# Substitutions in a nanobody against a Prochlorococcus blue copper protein

The target is a blue (type 1) copper domain-containing protein from Prochlorococcus.

Target sequence: MRSLLLLPLLLGFSFPANAKSETYFIDVSAESIENYILSGKDKNGSVSGNDPTVTVNKGDTIVFNVDAFSHPFYIKTEFSRGGGDQVTKGTLSGNPGTQDGKLSWNTTGVSAGKYYYVCSPHAPFGMGGSIIVE

Starting nanobody, numbered sequentially: QVQLVESGGALVQPGGSLRLSCAASGFTFSIYMMRWYRQAPGKEREWVAGIAGGTGIQKYEDSVKGRFTISRDDARNTVYLQMNSLKPEDTAVYYCAKHAKGPNLRNYAYWGQGTQVTVSS

Here is the predicted structure of the unmutated complex.
Amino acid sequence: MRSLLLLPLLLGFSFPANAKSETYFIDVSAESIENYILSGKDKNGSVSGNDPTVTVNKGDTIVFNVDAFSHPFYIKTEFSRGGGDQVTKGTLSGNPGTQDGKLSWNTTGVSAGKYYYVCSPHAPFGMGGSIIVE
Amino acid sequence: QVQLVESGGALVQPGGSLRLSCAASGFTFSIYMMRWYRQAPGKEREWVAGIAGGTGIQKYEDSVKGRFTISRDDARNTVYLQMNSLKPEDTAVYYCAKHAKGPNLRNYAYWGQGTQVTVSS
Repeated sequence: MRSLLLLPLLLGFSFPANAKSETYFIDVSAESIENYILSGKDKNGSVSGNDPTVTVNKGDTIVFNVDAFSHPFYIKTEFSRGGGDQVTKGTLSGNPGTQDGKLSWNTTGVSAGKYYYVCSPHAPFGMGGSIIVE
Repeated sequence: QVQLVESGGALVQPGGSLRLSCAASGFTFSIYMMRWYRQAPGKEREWVAGIAGGTGIQKYEDSVKGRFTISRDDARNTVYLQMNSLKPEDTAVYYCAKHAKGPNLRNYAYWGQGTQVTVSS
């Protein structure tokens, strides 16, 4: 069949246009107890400024490069003080609570929803932001 | 308007001690990290020490660890640098700094006028 009628069948195959998971790199710093400052990218483009929302697709990896002296950085299921409530789904790599180093989260197996990056002692001052997994 | 005024620079002999002060105004001092930098003649300005807002946790450049102590008095909006065991290599203009919020993490700082420290026999 060399007719145009076979073209609909080829166009009808739904090949994943984006079958690969993405990896995003985000630099994290801080100048006060009230917020982190992020600079990098997520699925929606640029991520920058004070405690911005980071949005990724399920299966993506987020690499946080932390240089935030005095501000231990955690990825958590609640916006809470301390080192508790850390995410248990997906795979964390690096050192939770780092002030100078990498913390990476592979979101394979993570339920779509809202998660958080949080400074453990300064959560009561609002130091942290949302991670949206879609 | 952010203002920073350094004082306490002097001529001292090697092995001597000196205490620098920086009076701050125009921002909520107690929540911000404060830093000391120095600039020797013909050199780039380099970071020396930092002290966190809130916790007061301190960090030092390797060449000054154990000799310099940064501290803060939040009631007086003042940051200090106690310098002990001074060496000729510590000769510089010393600046205190507040880094600003901005879209670029490293491009904005408020500086004082600086205070000259000279370590010479």

All structures and effects on binding here are computational predictions, not measurements.

## Round 1: G53Y

Binder G53, in CDR2, just grazes target I33. When G53Y is examined for binding, the prediction is a loss relative to the starting design, which remains the incumbent. The variant cannot be placed reliably, perhaps because there is no room for a ring here.

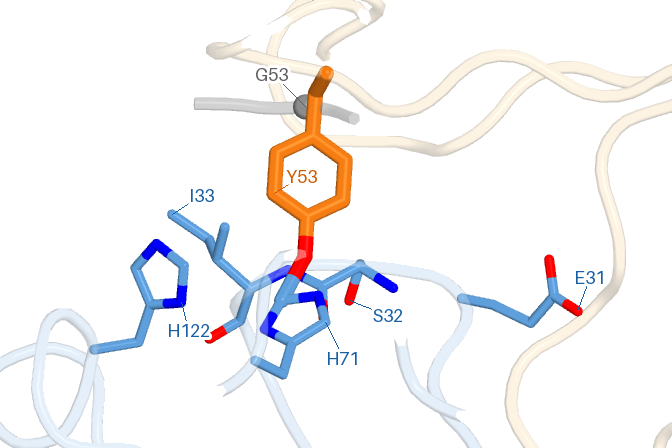
G53Y, with the old side chain gray, the new one orange, and target E31, S32, I33, H71 and H122 blue. Each close-up shows one of several predicted models, with close polar atoms joined by dashes; the description keeps to bonds found in a majority of the models.

## Round 2: K59R

Binder K59 lies against target F69. The computed verdict on K59R is an equivalent binder, so lysine stays. Arginine keeps the contact, probably because either long side chain can lie along the ring.

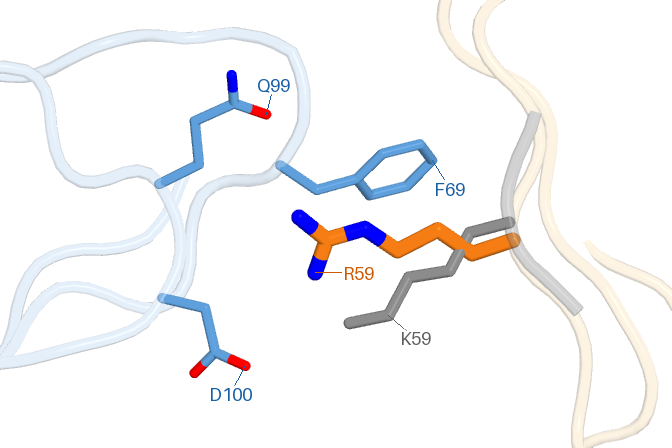
K59R with target F69, Q99 and D100.

## Round 3: M33K

In CDR1, binder M33 touches target F69 and makes a backbone-to-backbone hydrogen bond with target E31. The predicted effect of M33K is detrimental, and no dependable pose emerges. Lysine could make the same backbone bond, so I suspect its charge suits the site poorly.

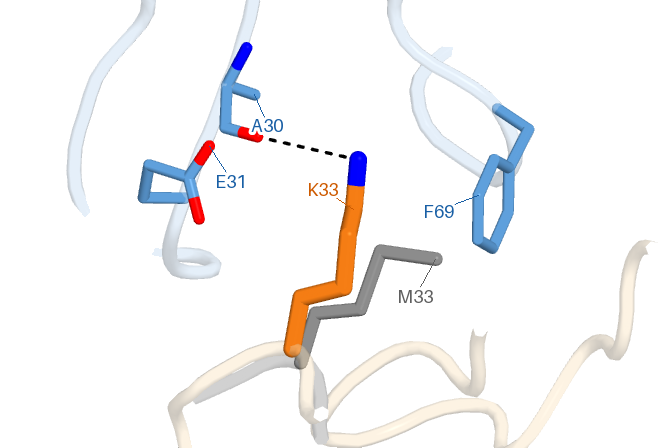
M33K with target A30, E31 and F69.

## Round 4: M33N

The same methionine, contacting target E31 and F69, becomes asparagine. M33N is classed as affinity-reducing in the prediction, with an uncertain pose. Since a neutral polar residue also loses, methionine's hydrophobic bulk probably matters.

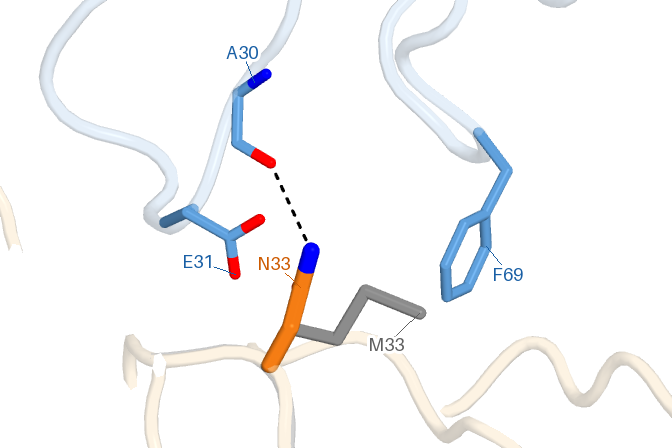
M33N with target A30, E31 and F69.

## Round 5: K101Q/L105S

In CDR3, binder K101 brushes target N50, while binder L105 has no consistent partner. The thing to know about K101Q/L105S is that it is expected to strengthen the interaction, and it becomes the incumbent.

The glutamine hydrogen-bonds to target N35, and the serine lightly touches target S29, E31 and I37. The new bond is a plausible explanation, but the two substitutions cannot be credited separately.

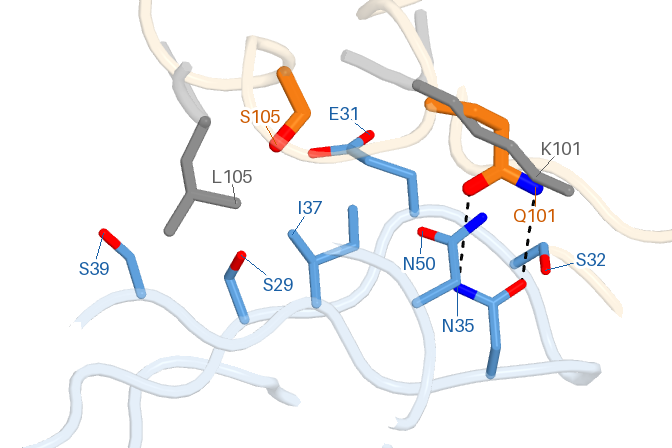
K101Q/L105S with target S29, E31, S32, N35, I37, S39 and N50.

## Round 6: M33N/G102F

Binder M33 contacts target E31 and F69, and the backbone of binder G102 hydrogen-bonds to target N50. I would flag M33N/G102F as predicted to be looser than the incumbent. Its pose is unresolved. M33N already loses alone, so this says little about the phenylalanine.

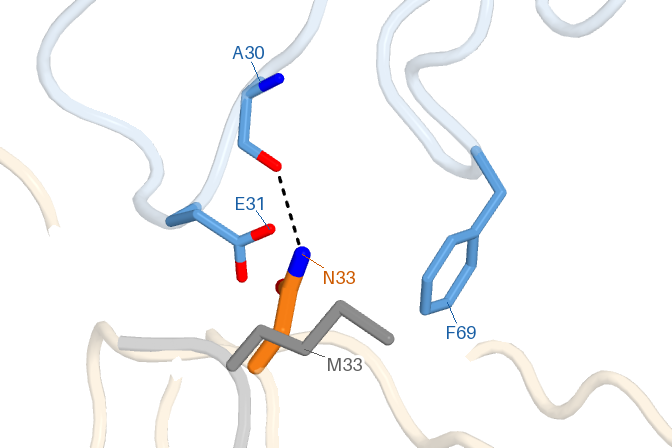
M33N with target A30, E31 and F69.

## Round 7: I31Q

Binder I31 rests on the target loop at S32, I33 and E34, and hydrogen-bonds backbone to backbone with target I33. Modelled binding for I31Q shows a large loss against the incumbent, with no convincing placement. A flexible, polar side chain may seat less well on this loop, unsettling the backbone pairing too.

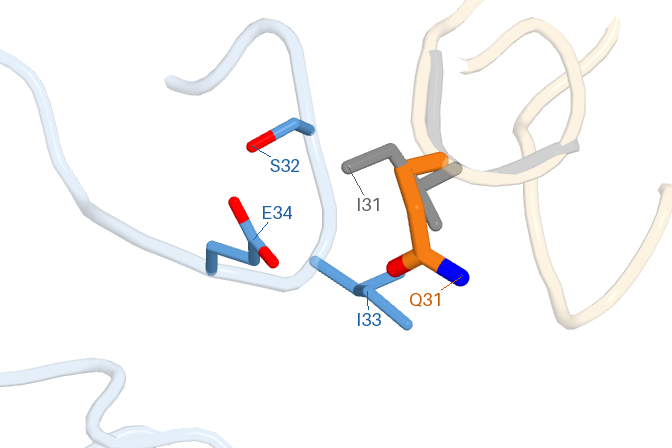
I31Q laid onto the earlier design's pose, with target S32, I33 and E34.

## Round 8: R35N/Q101Y

Binder R35 forms a salt bridge with target E31, and binder Q101 hydrogen-bonds to target N35. The predicted verdict on R35N/Q101Y is a severely impaired binder, without a trustworthy pose. Asparagine cannot keep the salt bridge and tyrosine may crowd the amide's site, so either or both could be responsible.

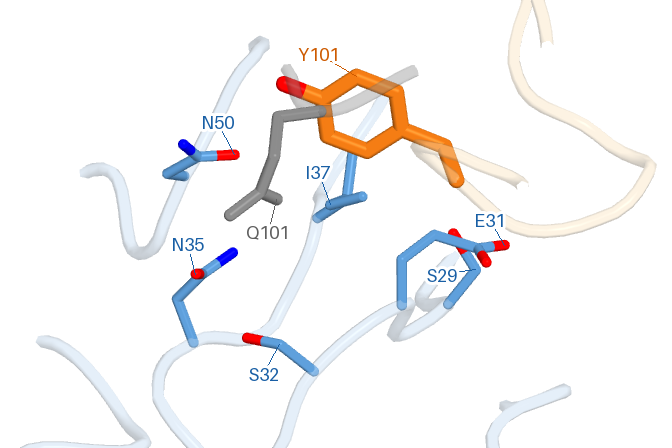
Q101Y laid onto the earlier design's pose, with target S29, E31, S32, N35, I37 and N50.

## Round 9: Q101N

Binder Q101, the partner of target N35, is shortened by one methylene. The computed effect of Q101N on binding is strongly favorable, and it is carried forward.

Asparagine bonds to the same target residue, so the contacts alone do not explain the gain. The shorter amide may fit the gap better, or give up less freedom on binding.

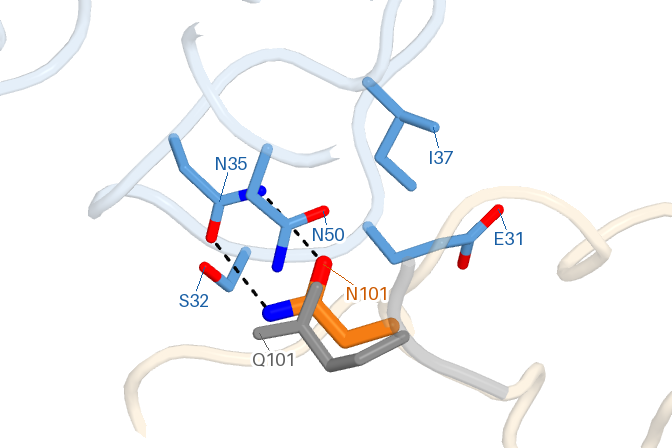
Q101N with target E31, S32, N35, I37 and N50.

## Round 10: K59Y/R106Y

Binder K59 leans on target F69, whereas binder R106 makes no persistent contact. K59Y/R106Y is predicted to be strongly affinity-reducing, and its placement is uncertain. A rigid ring may fit badly beside target F69, or replacing the arginine may reshape CDR3; the pair leaves this open.

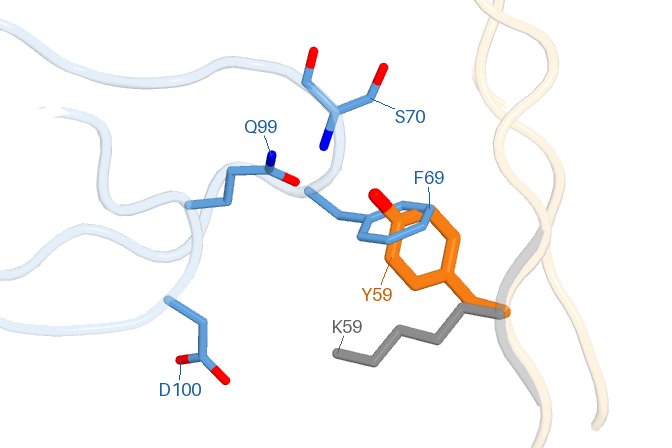
K59Y laid onto the earlier design's pose, with target F69, S70, Q99 and D100.

## Round 11: N101F

Binder N101, hydrogen-bonded to target N35, becomes phenylalanine. The point about N101F is that it greatly weakens the modelled interaction. The ring settles against target I37 and the hydrogen bond disappears. Hydrophobic contact here seems a poor exchange for a well-placed amide.

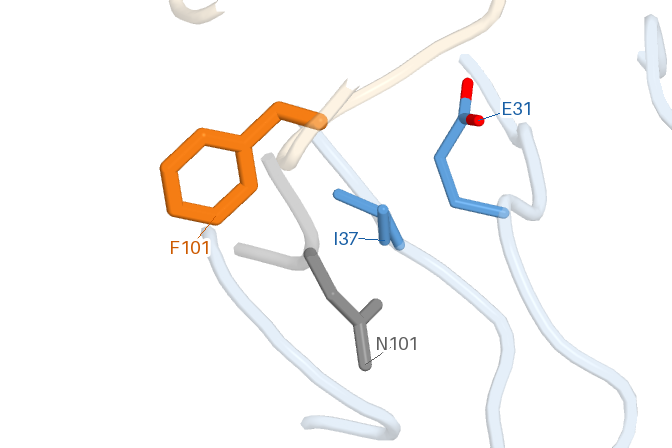
N101F with target E31 and I37, the old binder laid onto the new pose.

## Round 12: I31R/K59W

Binder I31 covers target S32 through E34, and binder K59 meets target F69. I would flag I31R/K59W as predicted to be far looser than the incumbent. No clear pose emerges. Both replacements add bulk at existing contacts, and either might disrupt them.

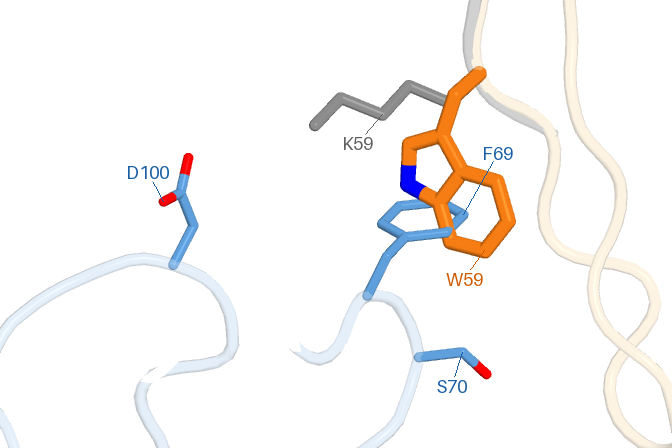
K59W laid onto the earlier design's pose, with target F69, S70 and D100.

## Round 13: M33A

In the incumbent, binder M33 retains its backbone bond to target E31 but no longer sits steadily against target F69. For M33A, predicted binding falls far below the incumbent's, and the pose is indeterminate.

Alanine could make that bond too, so the contact does not explain the loss. Taken with M33K and M33N, it suggests that a long, nonpolar side chain fills space or supports the binding loops.

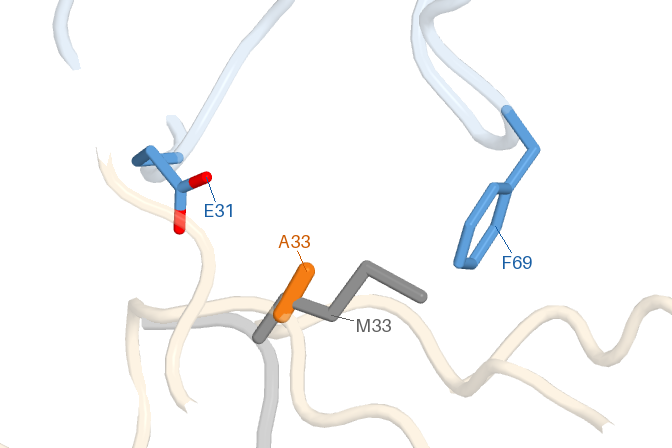
M33A with target E31 and F69.

## Round 14: G102N/P103S

Binder G102 now only skims target I37 and N50, while binder P103 rests against target G49. The computed verdict on G102N/P103S is an impaired binder.

The asparagine keeps glycine's faint contacts, but the serine leaves target G49 and merely brushes target E31 and I37. Lost proline packing or altered loop geometry could account for this, though neither substitution is tried alone.

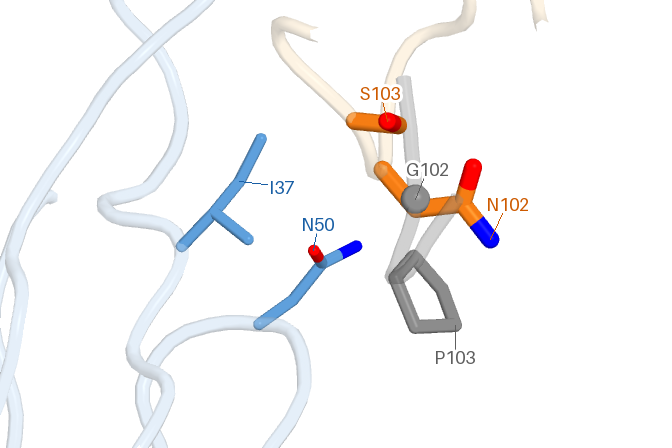
G102N/P103S with target I37 and N50, the old binder laid onto the new pose.

## Round 15: I31D/G54I

Binder I31 lies along target S32 through E34, and binder G54 grazes target I33. The expected effect of I31D/G54I on binding is severely detrimental, with no reliable placement. A carboxylate near target E34 could be repelled, and a branched residue replacing glycine could strain CDR2.

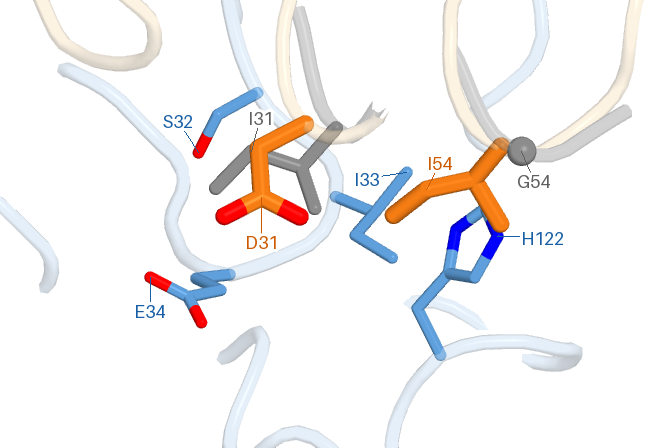
I31D/G54I laid onto the earlier design's pose, with target S32, I33, E34 and H122.

## Round 16: I57D

In CDR2, binder I57 makes a hydrophobic contact with target F69. I57D is classed as affinity-enhancing in the prediction and joins the incumbent.

Aspartate still touches target F69, and now also contacts and hydrogen-bonds to target S70. The likely advantage is that it supplies an acceptor for the serine without abandoning the neighboring ring.

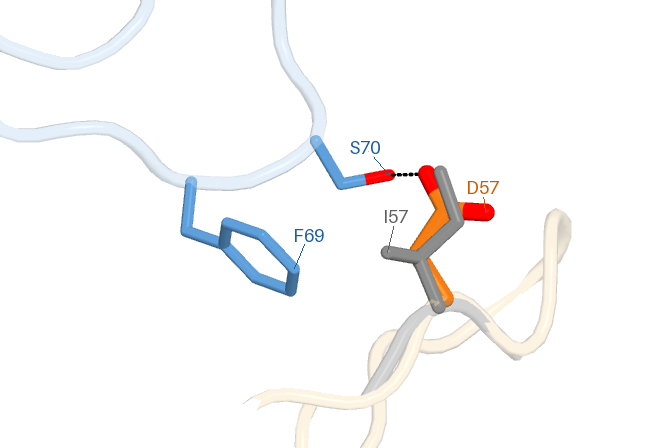
I57D with target F69 and S70.

## Round 17: Y32D

Binder Y32 lies across target E31 and S32. What matters about Y32D is that it is predicted to weaken the interaction sharply. The variant has no well-defined pose. Losing the ring probably costs packing, and a negative charge near target E31 may compound that.

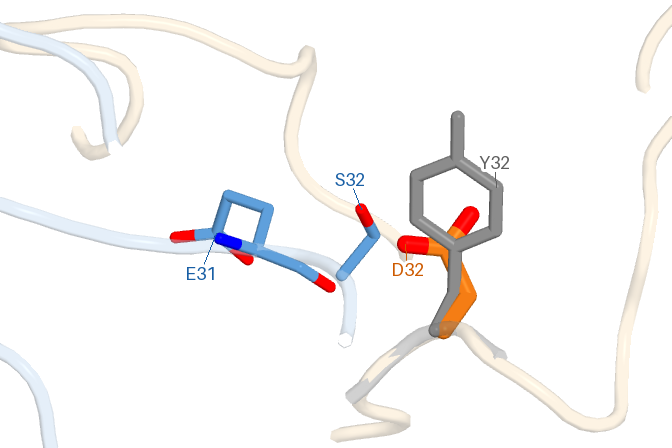
Y32D laid onto the earlier design's pose, with target E31 and S32.

## Round 18: Y32L

The same tyrosine, over target E31 and S32, becomes leucine. The prediction flags Y32L as probably looser than the incumbent, so tyrosine stays.

Leucine keeps target S32 but loses target E31, and binder I31 also loses its contact with target S32. The broad ring seems both to span this stretch and to help seat its neighbor.

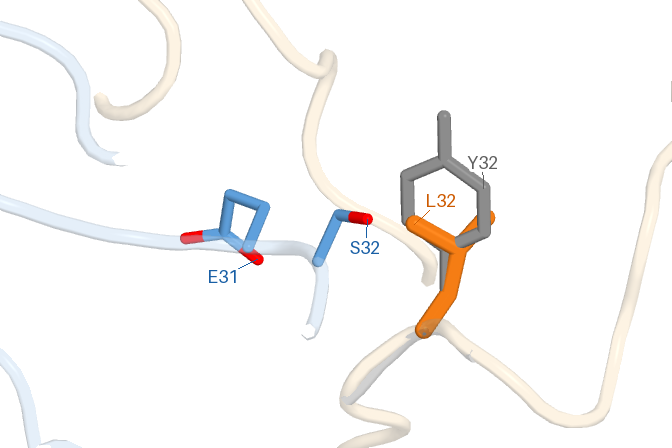
Y32L with target E31 and S32.

## The final design

The best design is I57D/K101N/L105S relative to the start, and it is predicted to bind far better than the starting nanobody.

Final sequence: QVQLVESGGALVQPGGSLRLSCAASGFTFSIYMMRWYRQAPGKEREWVAGIAGGTGDQKYEDSVKGRFTISRDDARNTVYLQMNSLKPEDTAVYYCAKHANGPNSRNYAYWGQGTQVTVSS

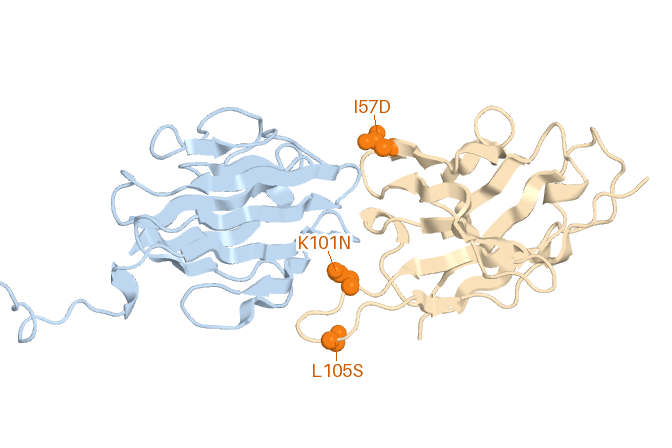
The final complex, with the target pale blue, the binder pale orange and the side chains of I57D/K101N/L105S as orange spheres.

## What this target wants from a binder

The predictions favor a CDR1 fitted closely to the target loop from E31 to E34. That means isoleucine at binder position 31, a tyrosine ring at 32 and methionine at 33, with positions 31 and 33 bonding through their backbones. Target E31 also takes a salt bridge from binder R35 and packing from binder H99, though neither is varied alone.

Elsewhere, short polar side chains are favored. Asparagine at binder position 101 pairs with target N35, and aspartate at 57 joins binder T55 in bonding to target S70. Lysine and arginine serve about equally at binder position 59, against target F69. Binder G102 and P103 are best kept together, with the proline against target G49, while the separate value of binder S105 is unknown.

The predictions argue against shortening binder position 33 or making it polar, putting a polar residue at 31, removing the ring at 32, or introducing a ring at 53 or 101. Aromatics at binder position 59 also deserve caution, although they appear only alongside other substitutions.